Spt4 is a small transcription elongation factor, here from the archaeal class Thermoprotei.

Target sequence: MDRGKPEEGEGPCQGERKVSKRTSARFKCCLKCKALLPNQANICPNCKSSEFTTDWSGIVIVFDPENSAIAKTLNLTKPGRYAIRCK

Starting antibody Fv: VH: EVQLQESGPSLVKPSQTLSLTCSVTGDSFTLAFWSWIRKFPGNKLEYMGYINYDGNTYYHPSLKSRISITRDTSKNQYYLQLNSVTTEDTATYYCARSDDGYWGQGTSVTVSS VL: DIVLTQSPATLSVTPGDSVSLSCRASQSVFHYLHWYQQKSHESPRLLIKYANIRQSGIPSRFSGSGSGTDFTLSINSVETEDFGMYFCQQVFSKLETFGGGTKLEIK

This is the structural model for those sequences.
Amino acid sequence: MDRGKPEEGEGPCQGERKVSKRTSARFKCCLKCKALLPNQANICPNCKSSEFTTDWSGIVIVFDPENSAIAKTLNLTKPGRYAIRCK
Amino acid sequence: EVQLQESGPSLVKPSQTLSLTCSVTGDSFTLAFWSWIRKFPGNKLEYMGYINYDGNTYYHPSLKSRISITRDTSKNQYYLQLNSVTTEDTATYYCARSDDGYWGQGTSVTVSS
Amino acid sequence: DIVLTQSPATLSVTPGDSVSLSCRASQSVFHYLHWYQQKSHESPRLLIKYANIRQSGIPSRFSGSGSGTDFTLSINSVETEDFGMYFCQQVFSKLETFGGGTKLEIK
């Protein structure tokens, strides 16, 4: 359980993972296509929208959308990280 | 499968406006980005800009003062206008859904007196 | 602008050789990197999309690897039809950019 992580509204010095929580704090969600991008991204590379939210939950990782039943079910055509819920 | 084809003049005089049409088949304009890209003599590729599914555009900063990209969704076409051309605009012009890797066959445009 | 630097500029090989082509981005483009082949007077042919996904119809001797800033296109056992220009393209930013290309030519 290592330590030195920036604070995201929790107490200081949470080292670990806190994995889901830290992943959530490091990413924002595109409101148009639900892609999860780094907080420093200015535009969604999948749909070119600049509308993002930090209020998202759940992660689906798509490696090869053409061969992924989950990607087809969720109508995801591009590889990447996606939120299940994005508001 | 999406198919794109460019059409327009192959010769344009300096100071005139270059106008090209991209005809799209096998897809709709929804949820897609439609780009113009050109290849100069010497094999350098330059991204010119796009029109997206919401009708919003983006243009390369060096072209912003003289480029226009428009669309007609009822015809499944989108268009390039490049004003005040010079011989430096001589290139092969491609329409593309380039973020997905679909390209037209290209049209060669020469700017000459 | 995100600059893509391709190396080497020219790669001279004999059919049957295996080669690697490099594309380095000036900042992270994550997996948003495509590889193309372009022969004279043809449009670009997509080989690899999103760093490592082979496009349908592309021979298995082509593969892509890397993420972030360092990307590689590998060709196992080059065939005579493989000679030509190879470009990388980043599609991470609004302004898409292309590498300067690697020419693959017969030794």
């Amino acid at each position: 359980m290592d330590r030195g992580k920036p604070e995201e509204g929790e107490g200081p010095c949470q080292g670990e993972r806190k994995v889901s929580k830290r992943t959530s704090a490091r990413f924002k969600c595109c409101l148009k296509c639900k892609a999860l991008l780094p907080n420093q991204a200015n535009i969604c590379p999948n749909c070119k929208s600049s509308e993002f939210t930090t209020d998202w939950s759940g992660i689906v990782i798509v490696f090869d959308p053409e061969n992924s039943a989950i990607a087809k079910t969720l109508n995801l055509t591009k590889p990447g990280r996606y939120a299940i819920r994005c508001k | 499968e999406v198919q794109l084809q460019e059409s327009g003049p192959s010769l344009v005089k300096p100071s005139q406006t270059l106008s090209l049409t991209c005809s799209v088949t096998g897809d709709s304009f929804t949820l897609a980005f439609w780009s113009w890209i050109r290849k100069f003599p010497g094999n350098k590729l330059e991204y010119m800009g796009y029109i997206n599914y919401d009708g919003n555009t983006y243009y390369h900063p060096s072209l912003k003062s003289r480029i226009s990209i428009t669309r007609d969704t009822s015809k499944n076409q989108y268009y390039l206008q490049l004003n005040s051309v010079t011989t430096e605009d001589t290139a092969t012009y491609y329409c593309a859904r380039s973020d997905d890797g679909y390209w037209g066959q290209g049209t060669s445009v020469t700017v000459s007196s | 602008d995100i600059v893509l630097t391709q190396s080497p500029a020219t790669l001279s090989v004999t059919p049957g050789d295996s080669v690697s082509l490099s594309c380095r981005a000036s900042q992270s483009v994550f997996h948003y990197l495509h590889w193309y082949q372009q022969k004279s007077h043809e449009s670009p042919r997509l080989l690899i999309k999103y760093a490592n996904i082979r496009q349908s119809g592309i021979p298995s001797r082509f593969s892509g690897s890397g993420s972030g800033t360092d990307f590689t296109l590998s060709i196992n056992s080059v065939e005579t039809e493989d000679f030509g220009m190879y470009f990388c393209q980043q599609v991470f930013s609004k302004l898409e950019t292309f590498g300067g290309g690697t020419k693959l030519e017969i030794k």

The site is mostly loops. One part includes Pro38 and the stretch from Ile43 to Lys48, and another includes Glu66, Lys78 and Pro79. Antibody residues carry the prefix H: (heavy) or L: (light), target residues have none, and numbering is sequential along each chain. Every gain, loss or tie below, like every structure, is computed rather than measured. Each variant is built on and compared with the baseline, the best design so far.

## Variant 1: L:Y32T

In CDR-L1, L:Tyr32 rests against Pro45 and hydrogen-bonds to Asn46. Set against the baseline, the L:Y32T variant is predicted to bind much more weakly and is dropped. It has no reliable modelled placement. Threonine is probably too short to replace the ring against the proline.

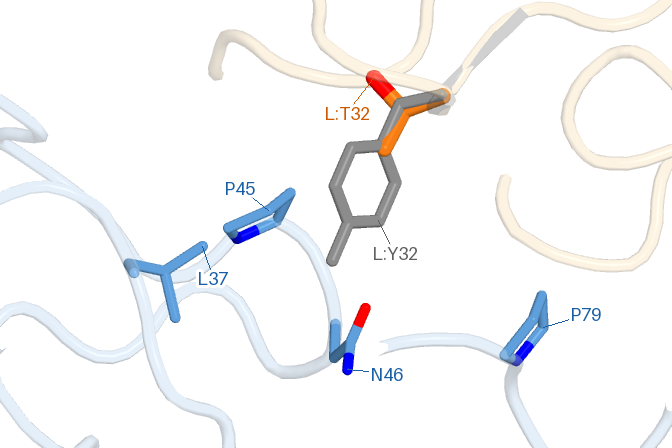
L:Y32T overlaid on the earlier pose near Pro45 and Asn46, with the old side chain gray, the new one orange and target residues blue. The close-ups each come from a single predicted structure, whose polar contacts are dashed; the discussion ignores those that don't recur across predictions.

## Variant 2: L:F30Y

L:Phe30, also in CDR-L1, lies against Pro38. With L:F30Y, predicted affinity goes up, and the mutation joins the baseline. Tyrosine keeps the same contact. Its hydroxyl may suit a partly exposed position, but no new bond explains the gain.

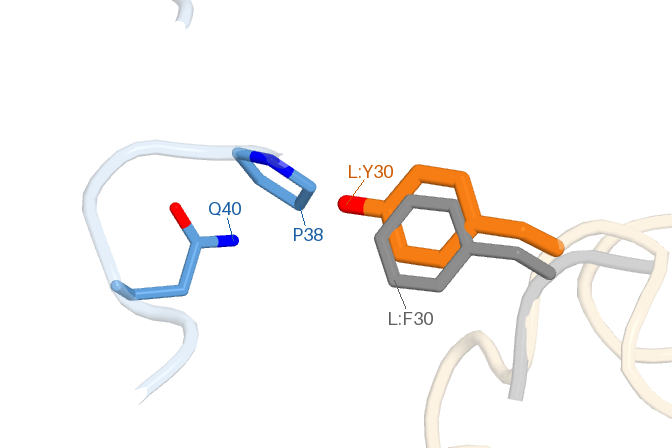
L:F30Y beside Pro38 and Gln40.

## Variant 3: L:H31G and L:V91G

L:His31 in CDR-L1 packs against Pro79 and hydrogen-bonds to its backbone, while L:Val91 in CDR-L3 only grazes Pro45 and Lys48. Given glycine at both positions, the variant is expected to fall far short of the baseline, and neither mutation is kept. The model cannot place it with confidence. Lost Pro79 contacts or floppier loops could be responsible.

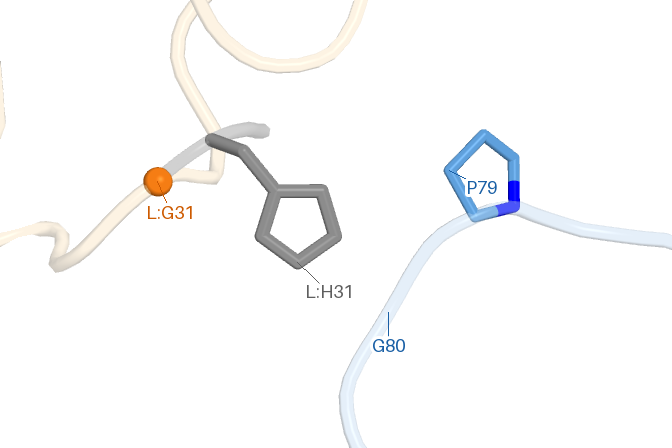
L:H31G beside Pro79 and Gly80.

## Variant 4: H:F33Q and L:Y32R

H:Phe33 in CDR-H1 leans on Lys48, and L:Tyr32 meets Pro45 and Asn46. With glutamine and arginine in their places, the variant behaves in the model as a severely compromised binder and is discarded. No dependable complex emerges. Trading rings for flexible polar chains probably costs packing, though the two effects cannot be separated.

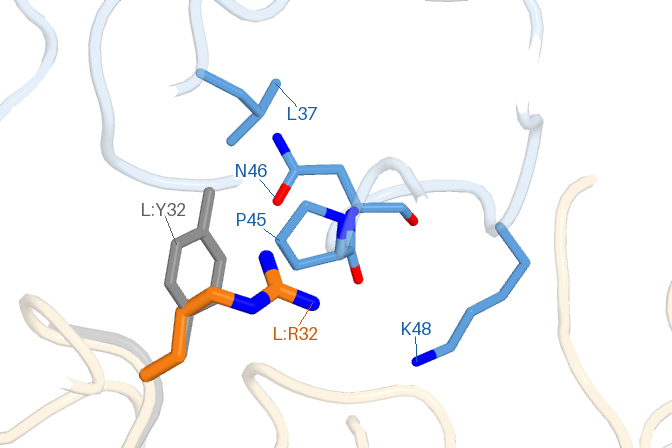
L:Y32R overlaid on the earlier pose near Pro45, Asn46 and Lys48.

## Variant 5: L:K49H

The framework residue L:Lys49 forms a salt bridge with Glu66. Compared with the baseline, L:K49H is predicted to bind far more weakly, so lysine stays. The variant's binding geometry is uncertain. Histidine is shorter and mostly uncharged, so it may lose the attraction, or its rigid ring may fit poorly here.

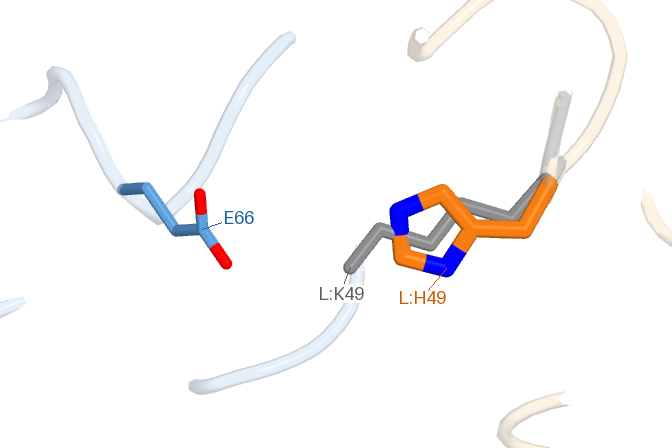
L:K49H overlaid on the earlier pose near Glu66.

## Variant 6: L:V91Q

L:Val91 makes only glancing contact with Pro45 and Lys48. For L:V91Q, computed affinity drops sharply, and valine is retained. Glutamine touches the same residues just as lightly, and H:Phe33 gains contact with Cys47. These contacts do not explain the loss. Valine may help support the antibody's own loops.

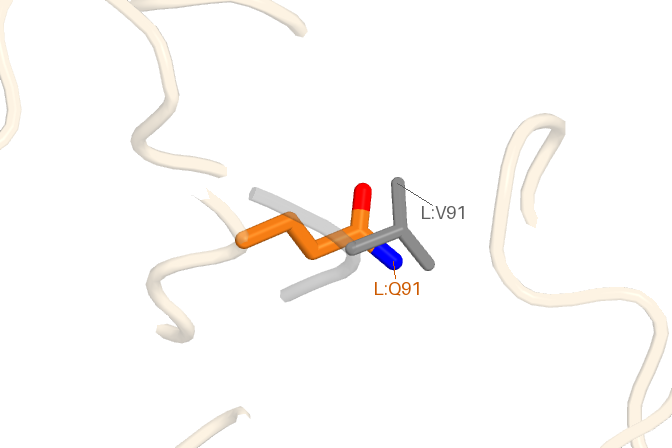
L:V91Q, with no target residue near enough to be drawn.

## Variant 7: L:Y30F and L:H31G

L:Tyr30, against Pro38, reverts to phenylalanine, while L:His31, against Pro79, becomes glycine. Given this pair, binding is expected to fall well below that of the baseline, which stands. No trustworthy pose is found. The reversion undoes an earlier gain, but the size of the loss suggests that removing the histidine also hurts.

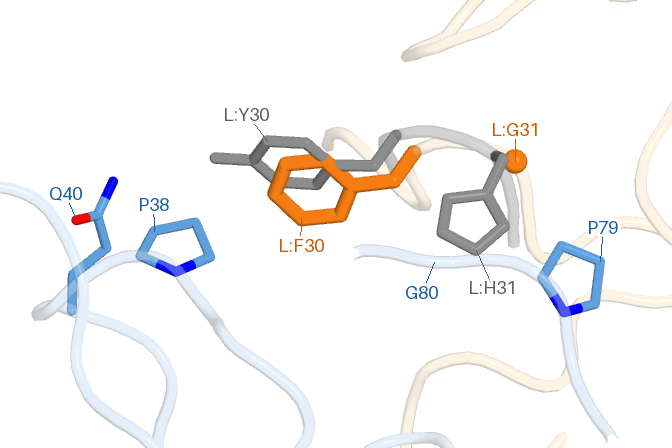
L:Y30F and L:H31G with Pro38, Gln40, Pro79 and Gly80.

## Variant 8: H:F33Y

H:Phe33 lies along Lys48. Variant H:F33Y behaves computationally as an improved binder and becomes the baseline. Tyrosine preserves that contact, and H:Asp99 now packs against Lys78. The ring probably still covers the hydrocarbon stem of Lys48 while offering a hydroxyl to polar surroundings.

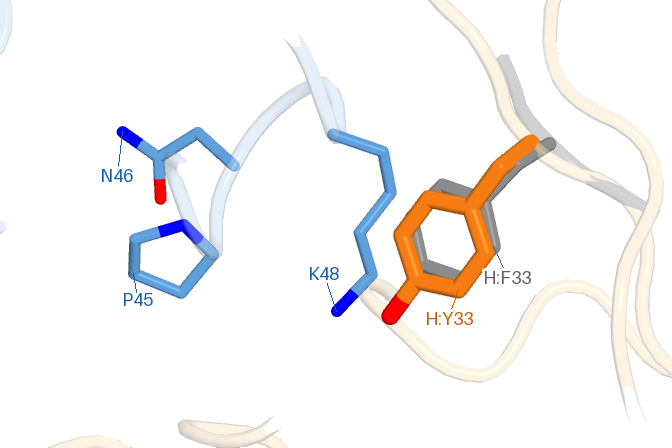
H:F33Y beside Pro45, Asn46 and Lys48.

## Variant 9: L:K94E

L:Lys94 in CDR-L3 rests on Ile43, and L:K94E reverses its charge. Relative to the baseline, the variant is predicted to bind more weakly and is set aside. Glutamate still reaches Ile43, so no lost contact accounts for the result. Its shorter hydrocarbon stem may cover isoleucine less well.

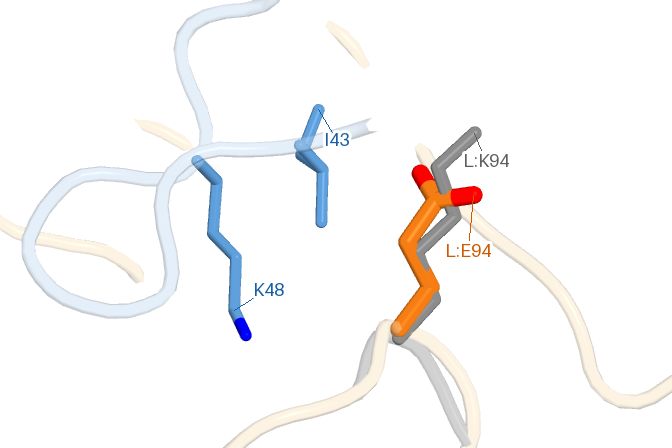
L:K94E beside Ile43 and Lys48.

## Variant 10: H:F29D and H:D99G

H:Phe29 in CDR-H1 has no lasting target contact, whereas H:Asp99 in CDR-H3 packs against Lys78 and forms a salt bridge with it. With H:F29D and H:D99G, predicted affinity rises, and both enter the baseline.

H:Asp29 now pairs with Lys78, and H:Gly99 makes no steady contact. H:Tyr33 extends its packing to Asn46 and Cys47, while L:Tyr32 loses its hydrogen bond to Asn46 and H:Asp54 approaches the similarly charged Glu51. The relocated bridge and broader packing plausibly outweigh these costs, but neither mutation can be credited alone.

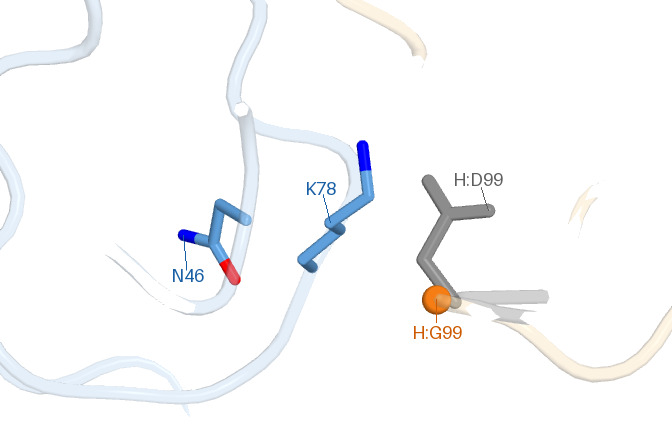
H:D99G with Asn46 and Lys78.

## Variant 11: L:Y50W

L:Tyr50 in CDR-L2 covers Lys78 and Pro79. Given L:Y50W, the variant is expected to roughly equal the baseline in binding, so tyrosine stays. Tryptophan touches the same residues, suggesting that either aromatic face serves and extra area adds little.

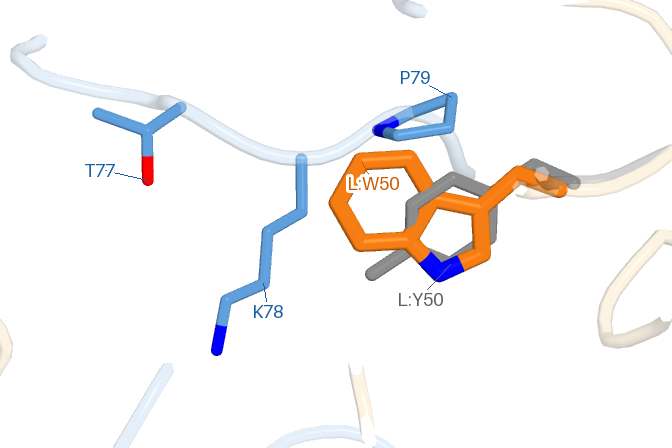
L:Y50W beside Thr77, Lys78 and Pro79.

## Variant 12: L:Y32R

L:Tyr32 now rests on Pro45 without its former hydrogen bond. Variant L:Y32R behaves in the model as a badly impaired binder and is rejected. Like the threonine variant, it cannot be placed reliably. This suggests that the tyrosine's main contribution is its ring against the proline.

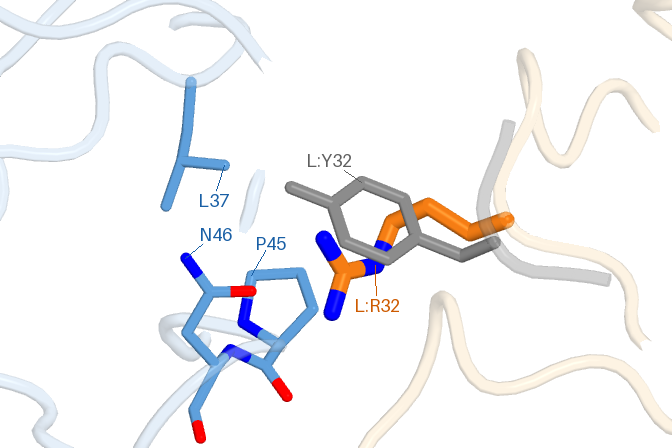
L:Y32R overlaid on the earlier pose near Leu37, Pro45 and Asn46.

## Variant 13: H:Y50R and L:Y30N

H:Tyr50 in CDR-H2 flanks Lys48, and L:Tyr30 covers Pro38. Against the baseline, the double mutant is predicted to bind much more weakly and is not kept. Its pose is unresolved. Arginine could repel Lys48, and asparagine could leave Pro38 poorly covered. Either or both may matter.

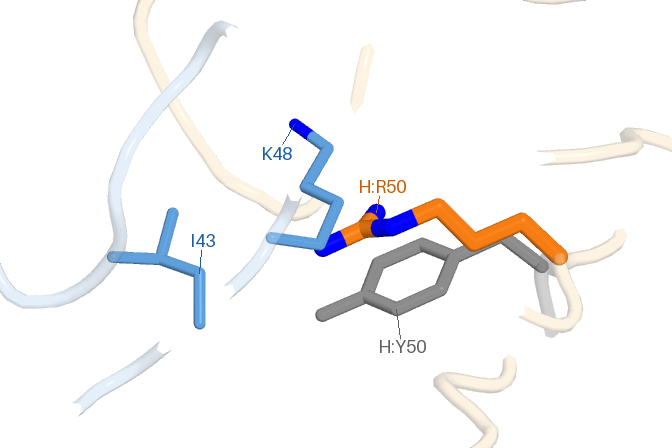
H:Y50R overlaid on the earlier pose near Ile43 and Lys48.

## Variant 14: H:Y33V and L:Y50K

H:Tyr33 spans Asn46, Cys47 and Lys48, while L:Tyr50 lies over Lys78 and Pro79. For H:Y33V with L:Y50K, computed affinity falls steeply, and both tyrosines stay.

Valine reaches Cys47 and Lys48 but not Asn46, and lysine exchanges the ring's packing for a hydrogen bond to the Pro79 backbone. H:Asp29 loses its bridge to Lys78, and H:Asn52 its hydrogen bond to the Lys48 backbone. H:Ser98 and H:Asp100 gain contacts with Lys78, L:Tyr30 reaches Gln40, and H:Asp54 no longer crowds Glu51, but these changes apparently cannot compensate.

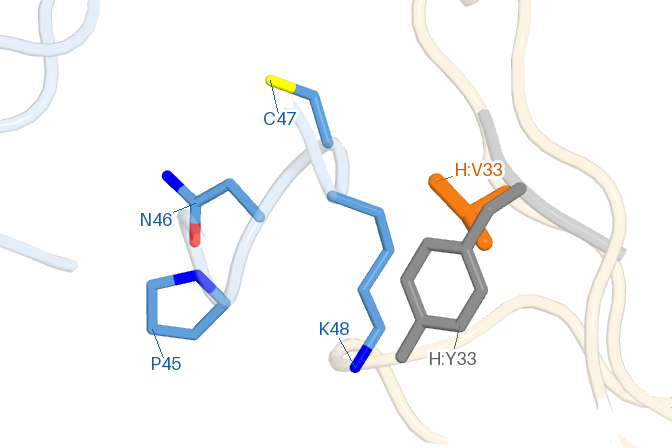
H:Y33V with Pro45, Asn46, Cys47 and Lys48.

## Variant 15: L:Y30R

L:Tyr30 sits against Pro38. Given L:Y30R, the variant is expected to trail the baseline in binding by a wide margin, and it is dropped. The model finds no convincing arrangement. Since phenylalanine and tyrosine both make this contact, Pro38 probably favors a ring over a flexible, charged chain.

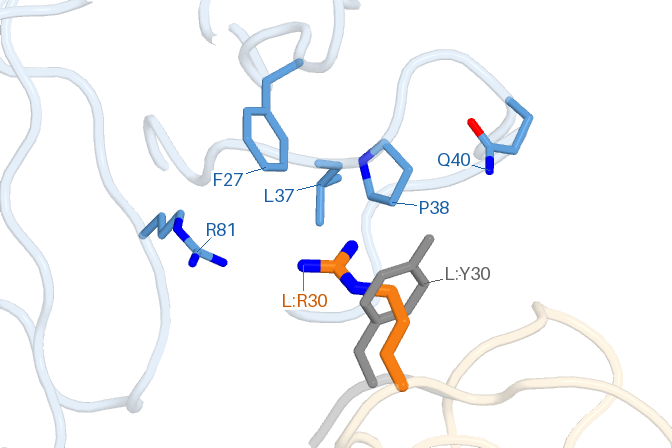
L:Y30R overlaid on the earlier pose near Pro38, Gln40 and Arg81.

## Variant 16: L:K49Q and L:Y50K

L:Lys49 by now only brushes Glu66, and L:Tyr50 still covers Lys78 and Pro79. With glutamine and lysine respectively, the variant behaves in the model as a weakened binder, leaving the baseline unchanged.

L:Gln49 packs against Pro79, and L:Lys50 hydrogen-bonds to Asn46 and the Pro79 backbone. H:Asp100 gains packing with Lys78, but L:His31 releases Pro79 and L:Phe92 shifts from Pro45 to Ala41. The new polar bonds seem not to repay the rings' lost proline contacts, although neither mutation is tested alone.

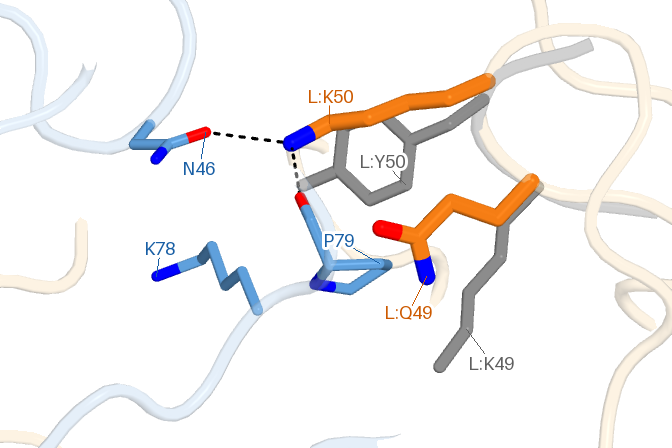
L:K49Q and L:Y50K near Asn46, Lys78 and Pro79, with the earlier binder overlaid on the new pose.

## The resulting design

The best design is variant 10, which carries L:F30Y, H:F33Y, H:F29D and H:D99G. It is predicted to bind far better than the starting antibody, and its interface is modelled with confidence.

Final sequence: VH: EVQLQESGPSLVKPSQTLSLTCSVTGDSDTLAYWSWIRKFPGNKLEYMGYINYDGNTYYHPSLKSRISITRDTSKNQYYLQLNSVTTEDTATYYCARSGDGYWGQGTSVTVSS VL: DIVLTQSPATLSVTPGDSVSLSCRASQSVYHYLHWYQQKSHESPRLLIKYANIRQSGIPSRFSGSGSGTDFTLSINSVETEDFGMYFCQQVFSKLETFGGGTKLEIK

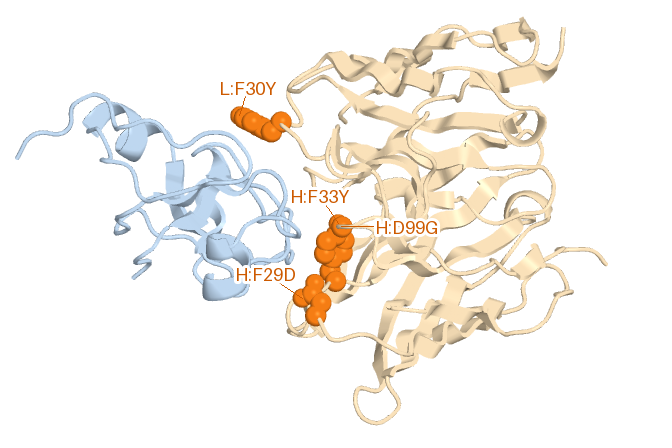
The final complex, with the target pale blue, the binder pale orange and side chains that differ from the start as orange spheres.

## What Spt4 asks of a binder

The predictions favor rings against the target's prolines: L:Tyr30 on Pro38, L:Tyr32 and L:Phe92 on Pro45, and L:His31 and L:Tyr50 on Pro79. Tyrosine is preferred to phenylalanine at L:30, and tryptophan serves about as well as tyrosine at L:50.

Around the target's lysines, the favored design combines packing with negative charge. H:Tyr33 and H:Tyr50 flank Lys48, which also forms a salt bridge with L:Glu96 and hydrogen bonds with H:Asn52 and L:Ser93, although those last positions are untested. At H:33, tyrosine again outperforms phenylalanine. Lys78 pairs with H:Asp29, an arrangement tested only together with H:Gly99.

The predictions argue against replacing the interface rings with small, polar or positively charged side chains. They also favor keeping L:Lys49 over histidine, L:Lys94 over glutamate and L:Val91 over glutamine, even though that valine hardly meets the target.